Client: My target is a bacterial RidA family protein: MNIERFHQNKNMSKYVIHDKTVYMSGQVAMDPSGSFEEQLHQILNQIDVQFQEIGIDRSHILRAMIWIDDYQKWPALNEIWNAWIPADNKPARSCVESKLAFPQYQVEVEITAAL

My starting nanobody is: QVQLVESGGGLVQPGGSLRLSCAASGFPEGEFGLYAMGWFRQAPGQGLEAVAAIDGDGFMTYYADSVKGRFTISRDNSKNTLYLQMNSLRAEDTAVYYCAATDYDVDPGSSLYQYWGQGTLVTVSS

In silico complex, binder last:
């Protein structure tokens, strides 16, 4: 069994690769002081940076799990998400309203992808 | 006891450059690289603003829009040191600059950084 763990801190890895599947940690904005849209753009960029290191792209996304702090932001989520995700390679997606780990966070995205 | 000590602040003309350093001590041997680090600043009469952040191993970085393209965050984990290279400085960059460290799973805003330096003053004036 070959499990590769990348960019570890005291508590977690940014992503883990096992059996040709990439499990990424939940992404929140590195600077959550801005709007929902600003936070989401940071998150999507953070995912793209990790994909570039791994050697995959957005068409490799298998599943996205998305938490938002207010369901009324769902239209803004979809506008930005649909512009970012390839039209022919949409992943399985769940989106739920929930409090996040800290009140300044408005959105979190967890990606599972294929190598 | 973890300590963070900033240096490199001073007076500089608009368009000039400064390099801030943050010397870290008190981490268990080899553990500095497990901590995310950030630079924050506070201008007179304003709140604390995140400037830049970097993961423990230097992989992921963040920059505030106001400093993108002008500032570079970096770290040397062999020297337990964090850096901020500030180029093309402007009057609005005048502030006290703080380095900070956290071991939280995510890079939260300033309220969740556990260790803070005392600050170093940067003044950009002609």
């Amino acid at each position: 069994m070959n499990i590769e763990r990348f960019h570890q801190n005291k508590n977690m890895s940014k992503y883990v690769i096992h059996d040709k599947t990439v499990y990424m940690s939940g992404q929140v904005a590195m600077d959550p002081s801005g709007s929902f849209e600003e936070q989401l753009h940071q998150i999507l960029n953070q995912i793209d940076v990790q994909f570039q290191e791994i050697g995959i792209d957005r068409s490799h996304i298998l599943r996205a799990m998305i938490w938002i702090d207010d369901y009324q932001k769902w239209p803004a989520l979809n506008e930005i998400w649909n512009a970012w995700i390839p039209a022919d390679n949409k992943p399985a997606r769940s989106c739920v309203e929930s409090k996040l780990a800290f009140p300044q966070y408005q959105v979190e995205v967890e990606i599972t992808a294929a190598l | 006891q973890v300590q963070l000590v900033e240096s490199g602040g001073g007076l500089v003309q608009p368009g000039g450059s400064l390099r801030l350093s943050c010397a870290a001590s008190g981490f268990p041997e080899g553990e500095f690289g497990l901590y995310a680090m950030g630079w924050f600043r506070q201008a007179p009469g304003q709140g604390l603003e995140a400037v830049a952040a970097i993961d423990g191993d230097g992989f992921m970085t963040y920059y505030a829009d106001s400093v993108k393209g002008r500032f570079t965050i970096s770290r040397d984990n062999s020297k337990n040191t964090l850096y901020l290279q500030m180029n093309s400085l402007r009057a609005e960059d005048t502030a006290v600059y703080y380095c900070a460290a956290t071991d939280y799973d995510v890079d939260p805003g300033s309220s969740l950084y556990q260790y803070w330096g005392q600050g170093t003053l940067v003044t950009v004036s002609s």

Where do they meet?

Consultant: Numbering runs sequentially along each chain. The binder's CDR1 lies against target N9 and K10. CDR2 covers target H7, K14, M30, D31 and a helical stretch including V49, Q50 and E53, while CDR3 reaches the target loops around K10 and F102. All structures and outcomes here are computed, with no experimental confirmation. Each mutant is made from, and compared with, the incumbent, the best design so far.

Client: Is binding lost with F59K?

Consultant: Yes, predicted binding declines sharply. In CDR2, F59 rests against target H7, K14, V49, Q50 and E53. With lysine there is no reliable pose to inspect, but losing the ring and bringing positive charge toward target K14 are plausible causes.

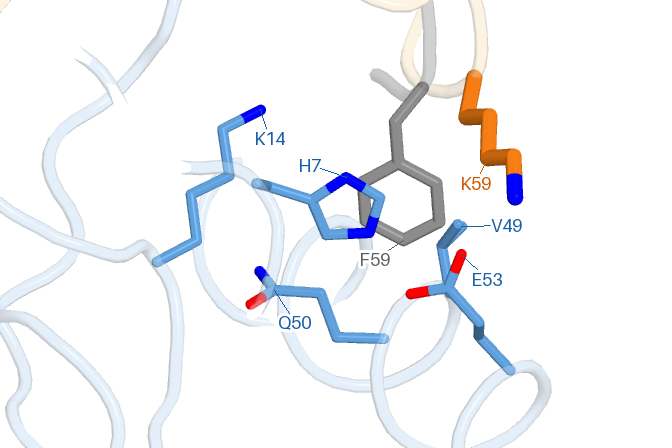
F59K, old side chain gray and new orange, with target H7, K14, V49, Q50 and E53 in blue. These views use one predicted model apiece and draw its polar contacts as dashes; the discussion ignores those that don't recur across predictions.

Client: Evaluate F59M: better binder, worse binder, or equivalent?

Consultant: A worse binder, as modelled. Methionine keeps most of the ring's neighbours but loses target V49. A flexible hydrophobic chain probably fills this space less well than a flat ring.

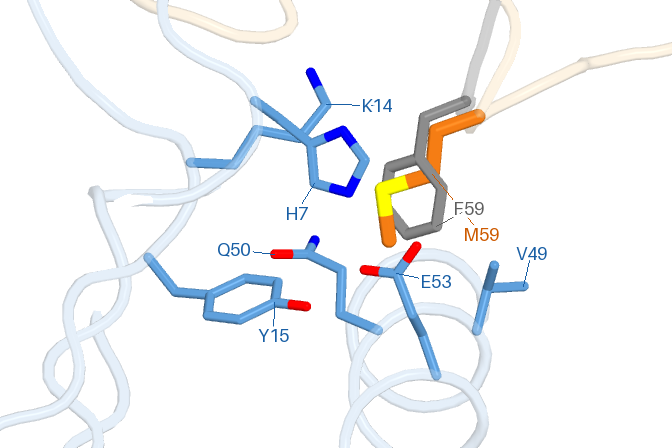
F59M among target H7, K14, V49, Q50 and E53.

Client: Following G109E, how does the mutant compare with the incumbent?

Consultant: It is predicted to bind comparably, so glycine stays. This CDR3 position grazes target Y105 before the change and Q104 after. Elsewhere, binder E31 and D105 gain salt bridges to target K10 and K14, while binder Y62 loses its hydrogen bond to target D31. New contacts need not add up to a gain.

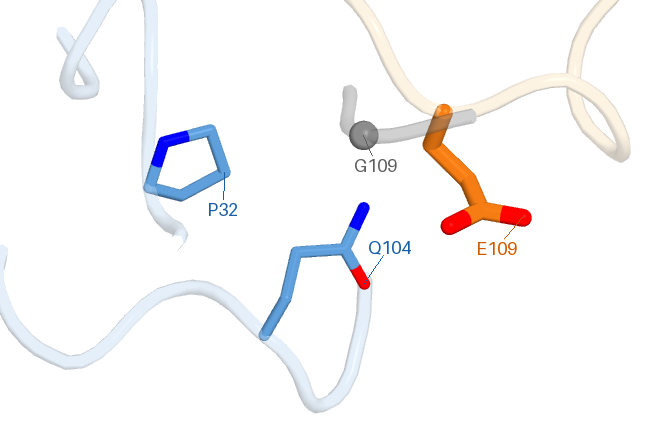
G109E with target P32 and Q104.

Client: Does F59Y raise, lower, or preserve binding?

Consultant: It lowers predicted binding. Tyrosine adds a hydrogen bond to target E53 but gives up packing against K14 and V49. Accommodating the hydroxyl may pull the ring out of its preferred seat.

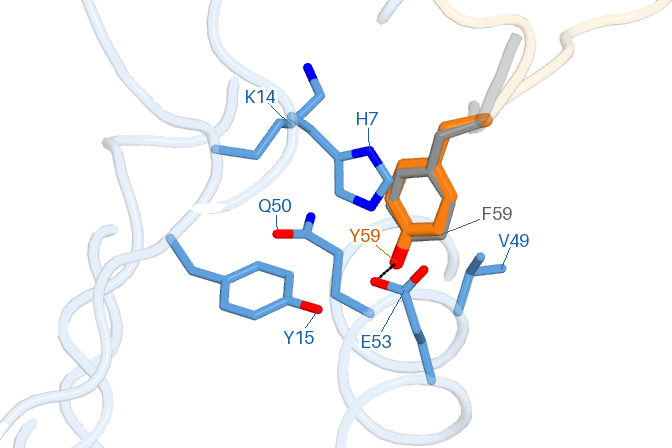
F59Y among target H7, K14, V49, Q50 and E53.

Client: Is binding lost with D107T?

Consultant: No, predicted binding improves, and this mutant becomes the incumbent. In CDR3, aspartate only brushes target Y105, whereas threonine hydrogen-bonds to the backbone of target M30. The pose also shifts: binder E31 and D105 form salt bridges with target K10 and K14, and binder L34 makes a backbone hydrogen bond with that K10, though binder Y62 leaves target D31. The benefit may come from this whole rearrangement.

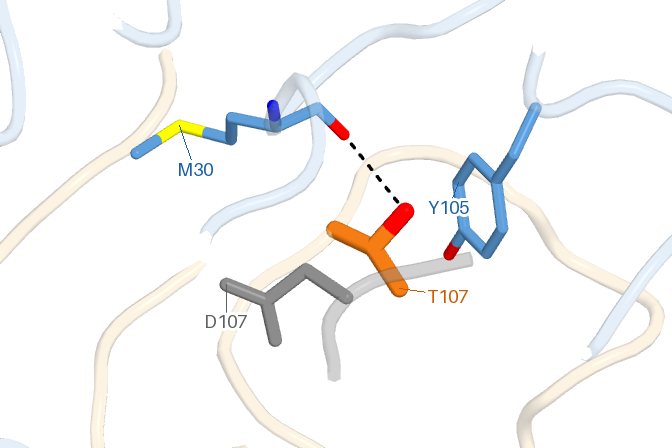
D107T with target M30 and Y105.

Client: Is Y104W better, worse, or equivalent?

Consultant: Equivalent in the prediction, so it is not kept. Tyrosine at this CDR3 position lies against target F102. Tryptophan does too, adding packing and a hydrogen bond with target Y105. Binder D105 loses its hydrogen bond to target N9, however, which may cancel the gain.

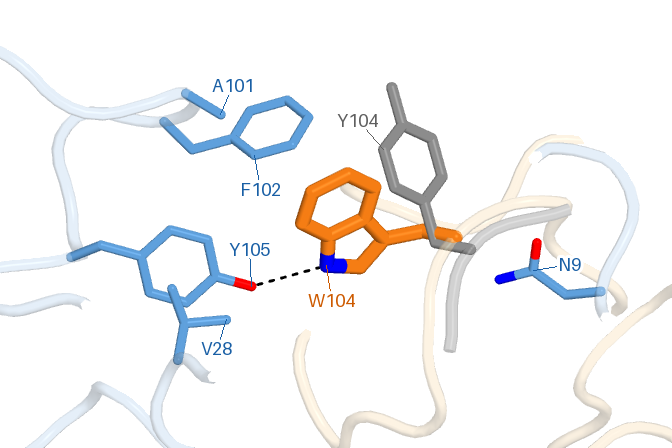
Y104W with target N9, F102 and Y105.

Client: How does Y62S compare with the incumbent?

Consultant: It is expected to bind worse. Either side chain at this CDR2 position touches target M30, so the cost seems indirect. The backbone bond from binder L34 to target K10 and the salt bridge from binder D105 to target K14 disappear, and binder D65 comes close to the similarly charged target E38.

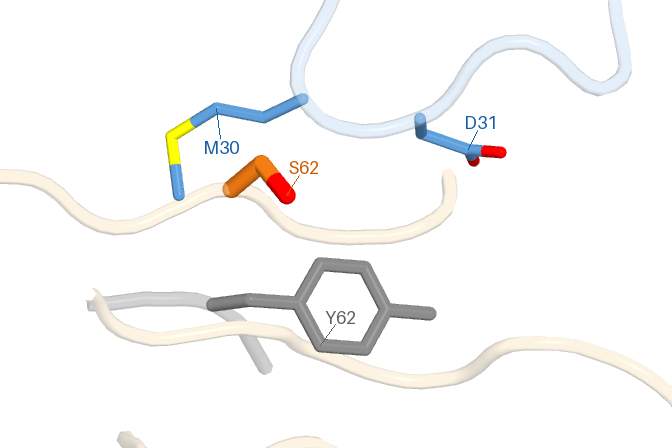
Y62S with target M30 and D31.

Client: Tell me whether D55K raises, lowers, or preserves binding.

Consultant: It lowers computed binding greatly. D55, in CDR2, forms a salt bridge with target K14. Lysine lies against target H7 instead, and binder F59 also loses contact with target K14. Reversing the charge probably turns attraction into repulsion.

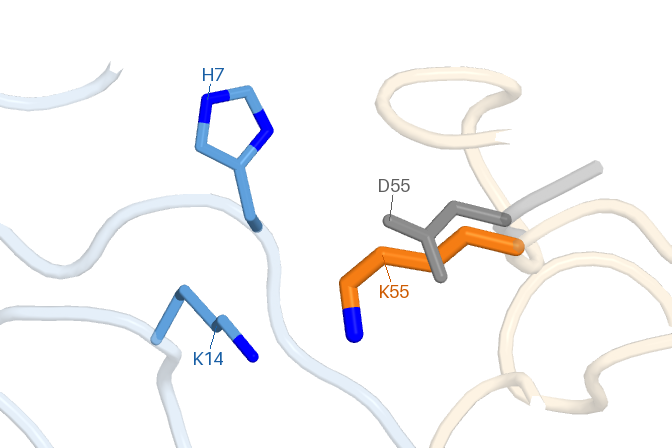
D55K with target H7 and K14.

Client: Is binding lost with D55E?

Consultant: Yes, modelled binding declines. Glutamate preserves the salt bridge to target K14, but binder T107 loses its hydrogen bond to the target M30 backbone. The longer side chain may nudge the binder out of register, suggesting that reach matters as well as charge.

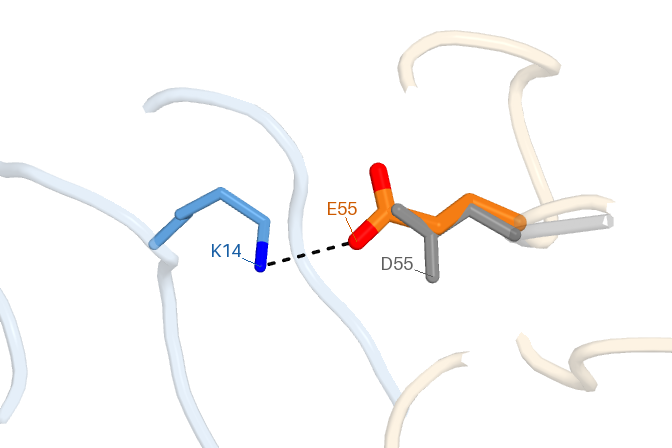
D55E with target K14.

Client: Evaluate E31Y: better, worse, or equivalent?

Consultant: A worse binder, by prediction. E31, in CDR1, pairs with the charge of target K10, while tyrosine finds no lasting partner. The bond from binder T107 to target M30 also goes. A neutral ring apparently cannot stand in for the acid.

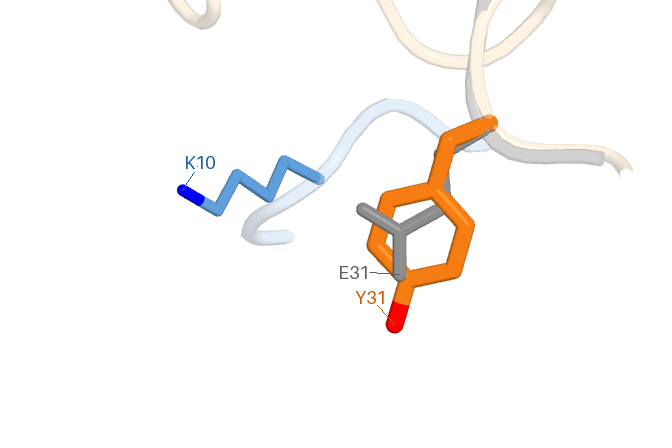
E31Y with target K10.

Client: Following Y104I, how does the mutant compare?

Consultant: It is predicted to bind better and becomes the incumbent, with D107T retained. Isoleucine gives up tyrosine's packing against target F102 and only skims N9 and Y105, while binder S111 gains a hydrogen bond to target Q104. The isoleucine's own contacts do not explain the gain; perhaps a smaller side chain lets CDR3 settle better.

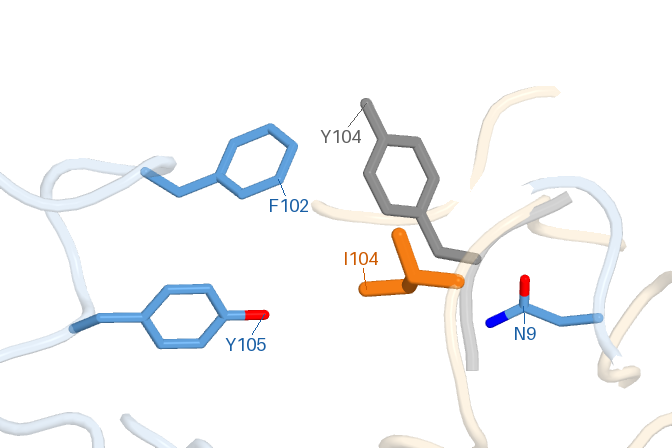
Y104I with target N9, F102 and Y105.

Client: Does G56N raise, lower, or preserve binding?

Consultant: It preserves predicted binding, and the incumbent stands. This CDR2 glycine has no stable contact, whereas asparagine hydrogen-bonds to the target Q8 backbone and rests against N9. Binder L34 meanwhile loses contact with target Q8, so the exchange may be even.

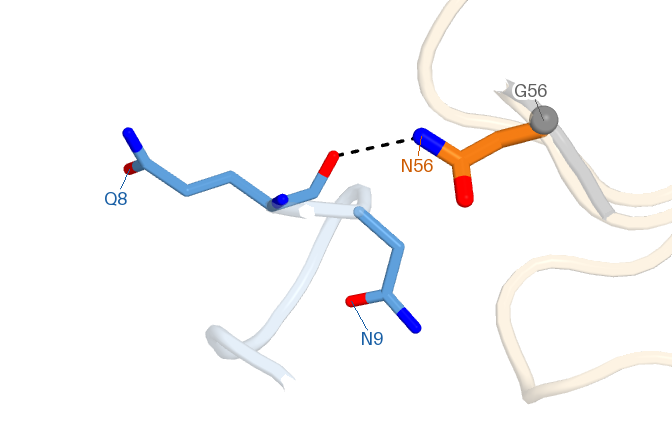
G56N with target Q8 and N9.

Client: Is binding lost with L34D?

Consultant: Yes, predicted binding falls steeply. Leucine in CDR1 lies along target Q8, N9 and K10, with a backbone hydrogen bond to K10. Aspartate hardly reaches that lysine, and binder E31 and Y35 lose their contacts with it too. An acid might seem suited to a lysine, but this position appears to need nonpolar packing that holds the loops together.

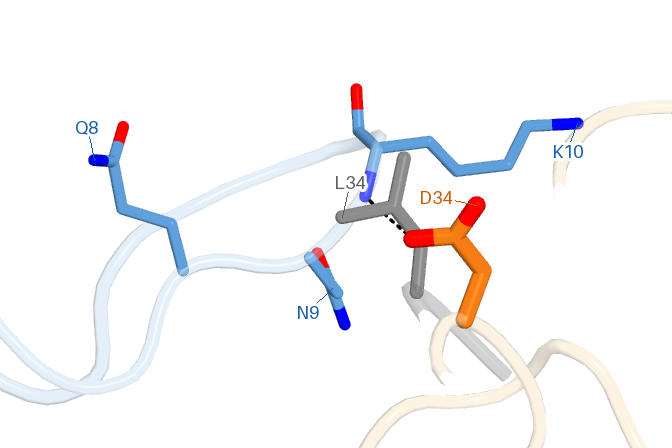
L34D with target Q8, N9 and K10.

Client: Is E31R a better binder, a worse one, or equivalent?

Consultant: A far worse one, as computed. The salt bridge to target K10 vanishes, and arginine makes no consistent contact. Binder D103 gains a bridge to that lysine, but binder Y35 stops packing against it. Charge repulsion could explain why arginine costs more than neutral tyrosine does here.

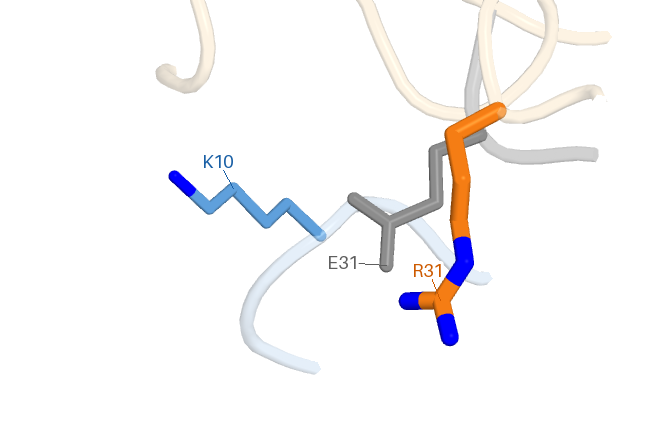
E31R with target K10.

Client: How does L112W compare with the incumbent?

Consultant: It binds worse in the prediction. Leucine in CDR3 sits against target F102, and tryptophan extends to Y105 as well. Yet the neighbouring binder S111 loses its hydrogen bond to target Q104, so the added bulk may disturb the loop.

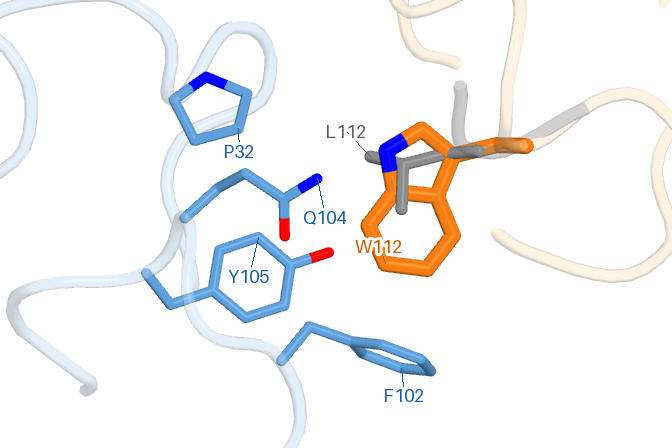
L112W with target F102, Q104 and Y105.

Client: Tell me whether P108A raises, lowers, or preserves binding.

Consultant: It raises predicted binding, and joins D107T and Y104I in the incumbent. The CDR3 proline rests against target M30 and D31. Alanine keeps the D31 contact and makes a backbone-to-backbone hydrogen bond with M30. Proline has no amide hydrogen to donate, so replacing it plausibly enables this bond. Binder M60, Y62 and D105 also gain packing against target Q50, D31 and K14, respectively.

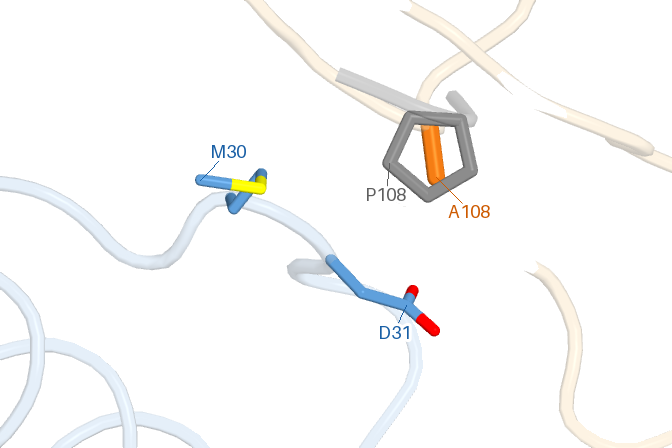
P108A with target M30 and D31.

Client: Is binding lost with D57N?

Consultant: Yes, it is expected to decline. Both residues at this CDR2 position touch target H7 and hydrogen-bond to it, so local contacts leave the result unexplained. Binder D105 does lose its bond to target N9 and its packing against K14, and the negative charge may be useful near this basic patch.

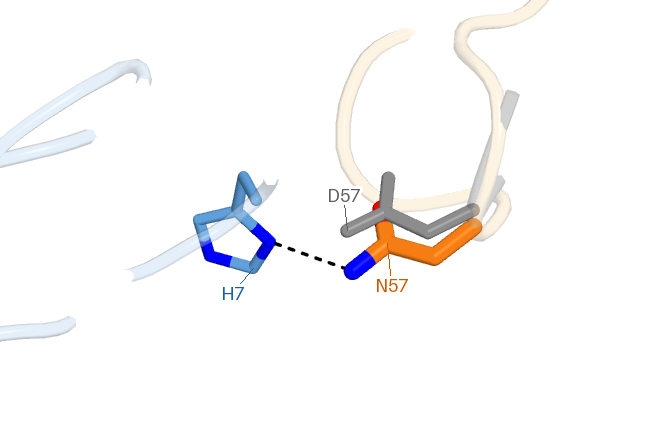
D57N with target H7.

Client: Evaluate L34N: better, worse, or equivalent?

Consultant: A worse binder, as modelled. Asparagine still touches target K10 but loses leucine's backbone bond to it and the packing against N9. Binder E31 and Y35 again let go of the lysine. Since a neutral polar residue also falls short, charge is probably only part of aspartate's problem here.

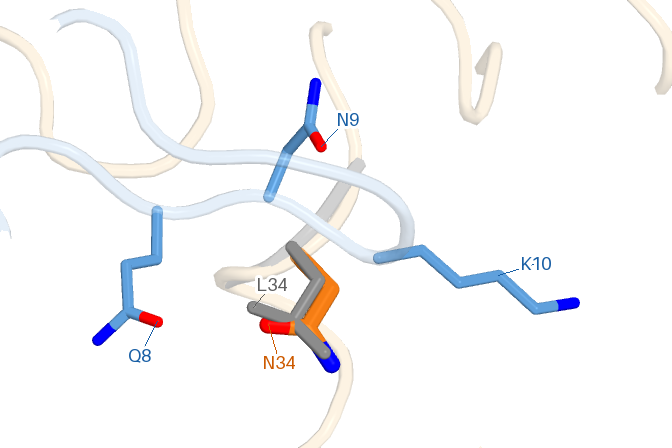
L34N with target Q8, N9 and K10.

Client: Which design ranks highest overall?

Consultant: The one carrying Y104I, D107T and P108A. It is predicted to bind far better than the start, with a confidently modelled interface. Its sequence is: QVQLVESGGGLVQPGGSLRLSCAASGFPEGEFGLYAMGWFRQAPGQGLEAVAAIDGDGFMTYYADSVKGRFTISRDNSKNTLYLQMNSLRAEDTAVYYCAATDIDVTAGSSLYQYWGQGTLVTVSS

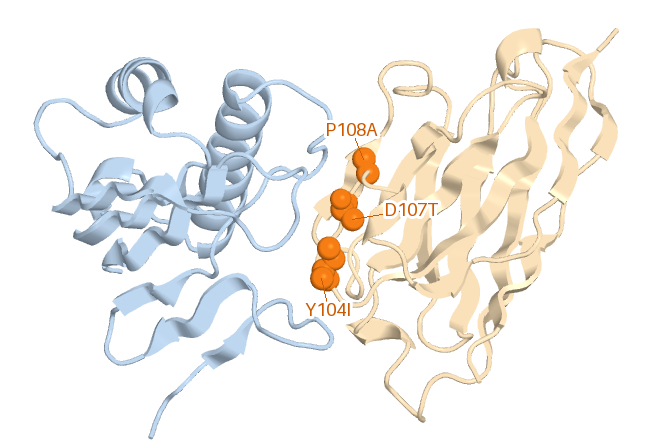
The final complex, target pale blue and binder pale orange, with side chains that differ from the start as orange spheres.

Client: What does this target want from a binder?

Consultant: The predictions favor acids facing its basic patch: binder E31 at target K10, binder D55 and D105 at target K14, and binder D57 at target H7. At binder position 55, the shorter acid is preferred. Alongside these, they favor fitted hydrophobic side chains, with binder L34 along target N9 and K10, and binder F59 between target H7, K14 and the helix. Tyrosine is preferred to serine at binder position 62.

In CDR3, they favor modest side chains: T107 and A108 bonding to the target M30 backbone, isoleucine at 104, and leucine at 112 against target F102 and Y105.

They argue most strongly against positive charge at binder positions 31, 55 and 59, and against aspartate at 34. Extra bulk or contacts are not enough by themselves: tryptophan brings no predicted gain at 104 and a loss at 112, and in both mutants a hydrogen bond elsewhere is given up.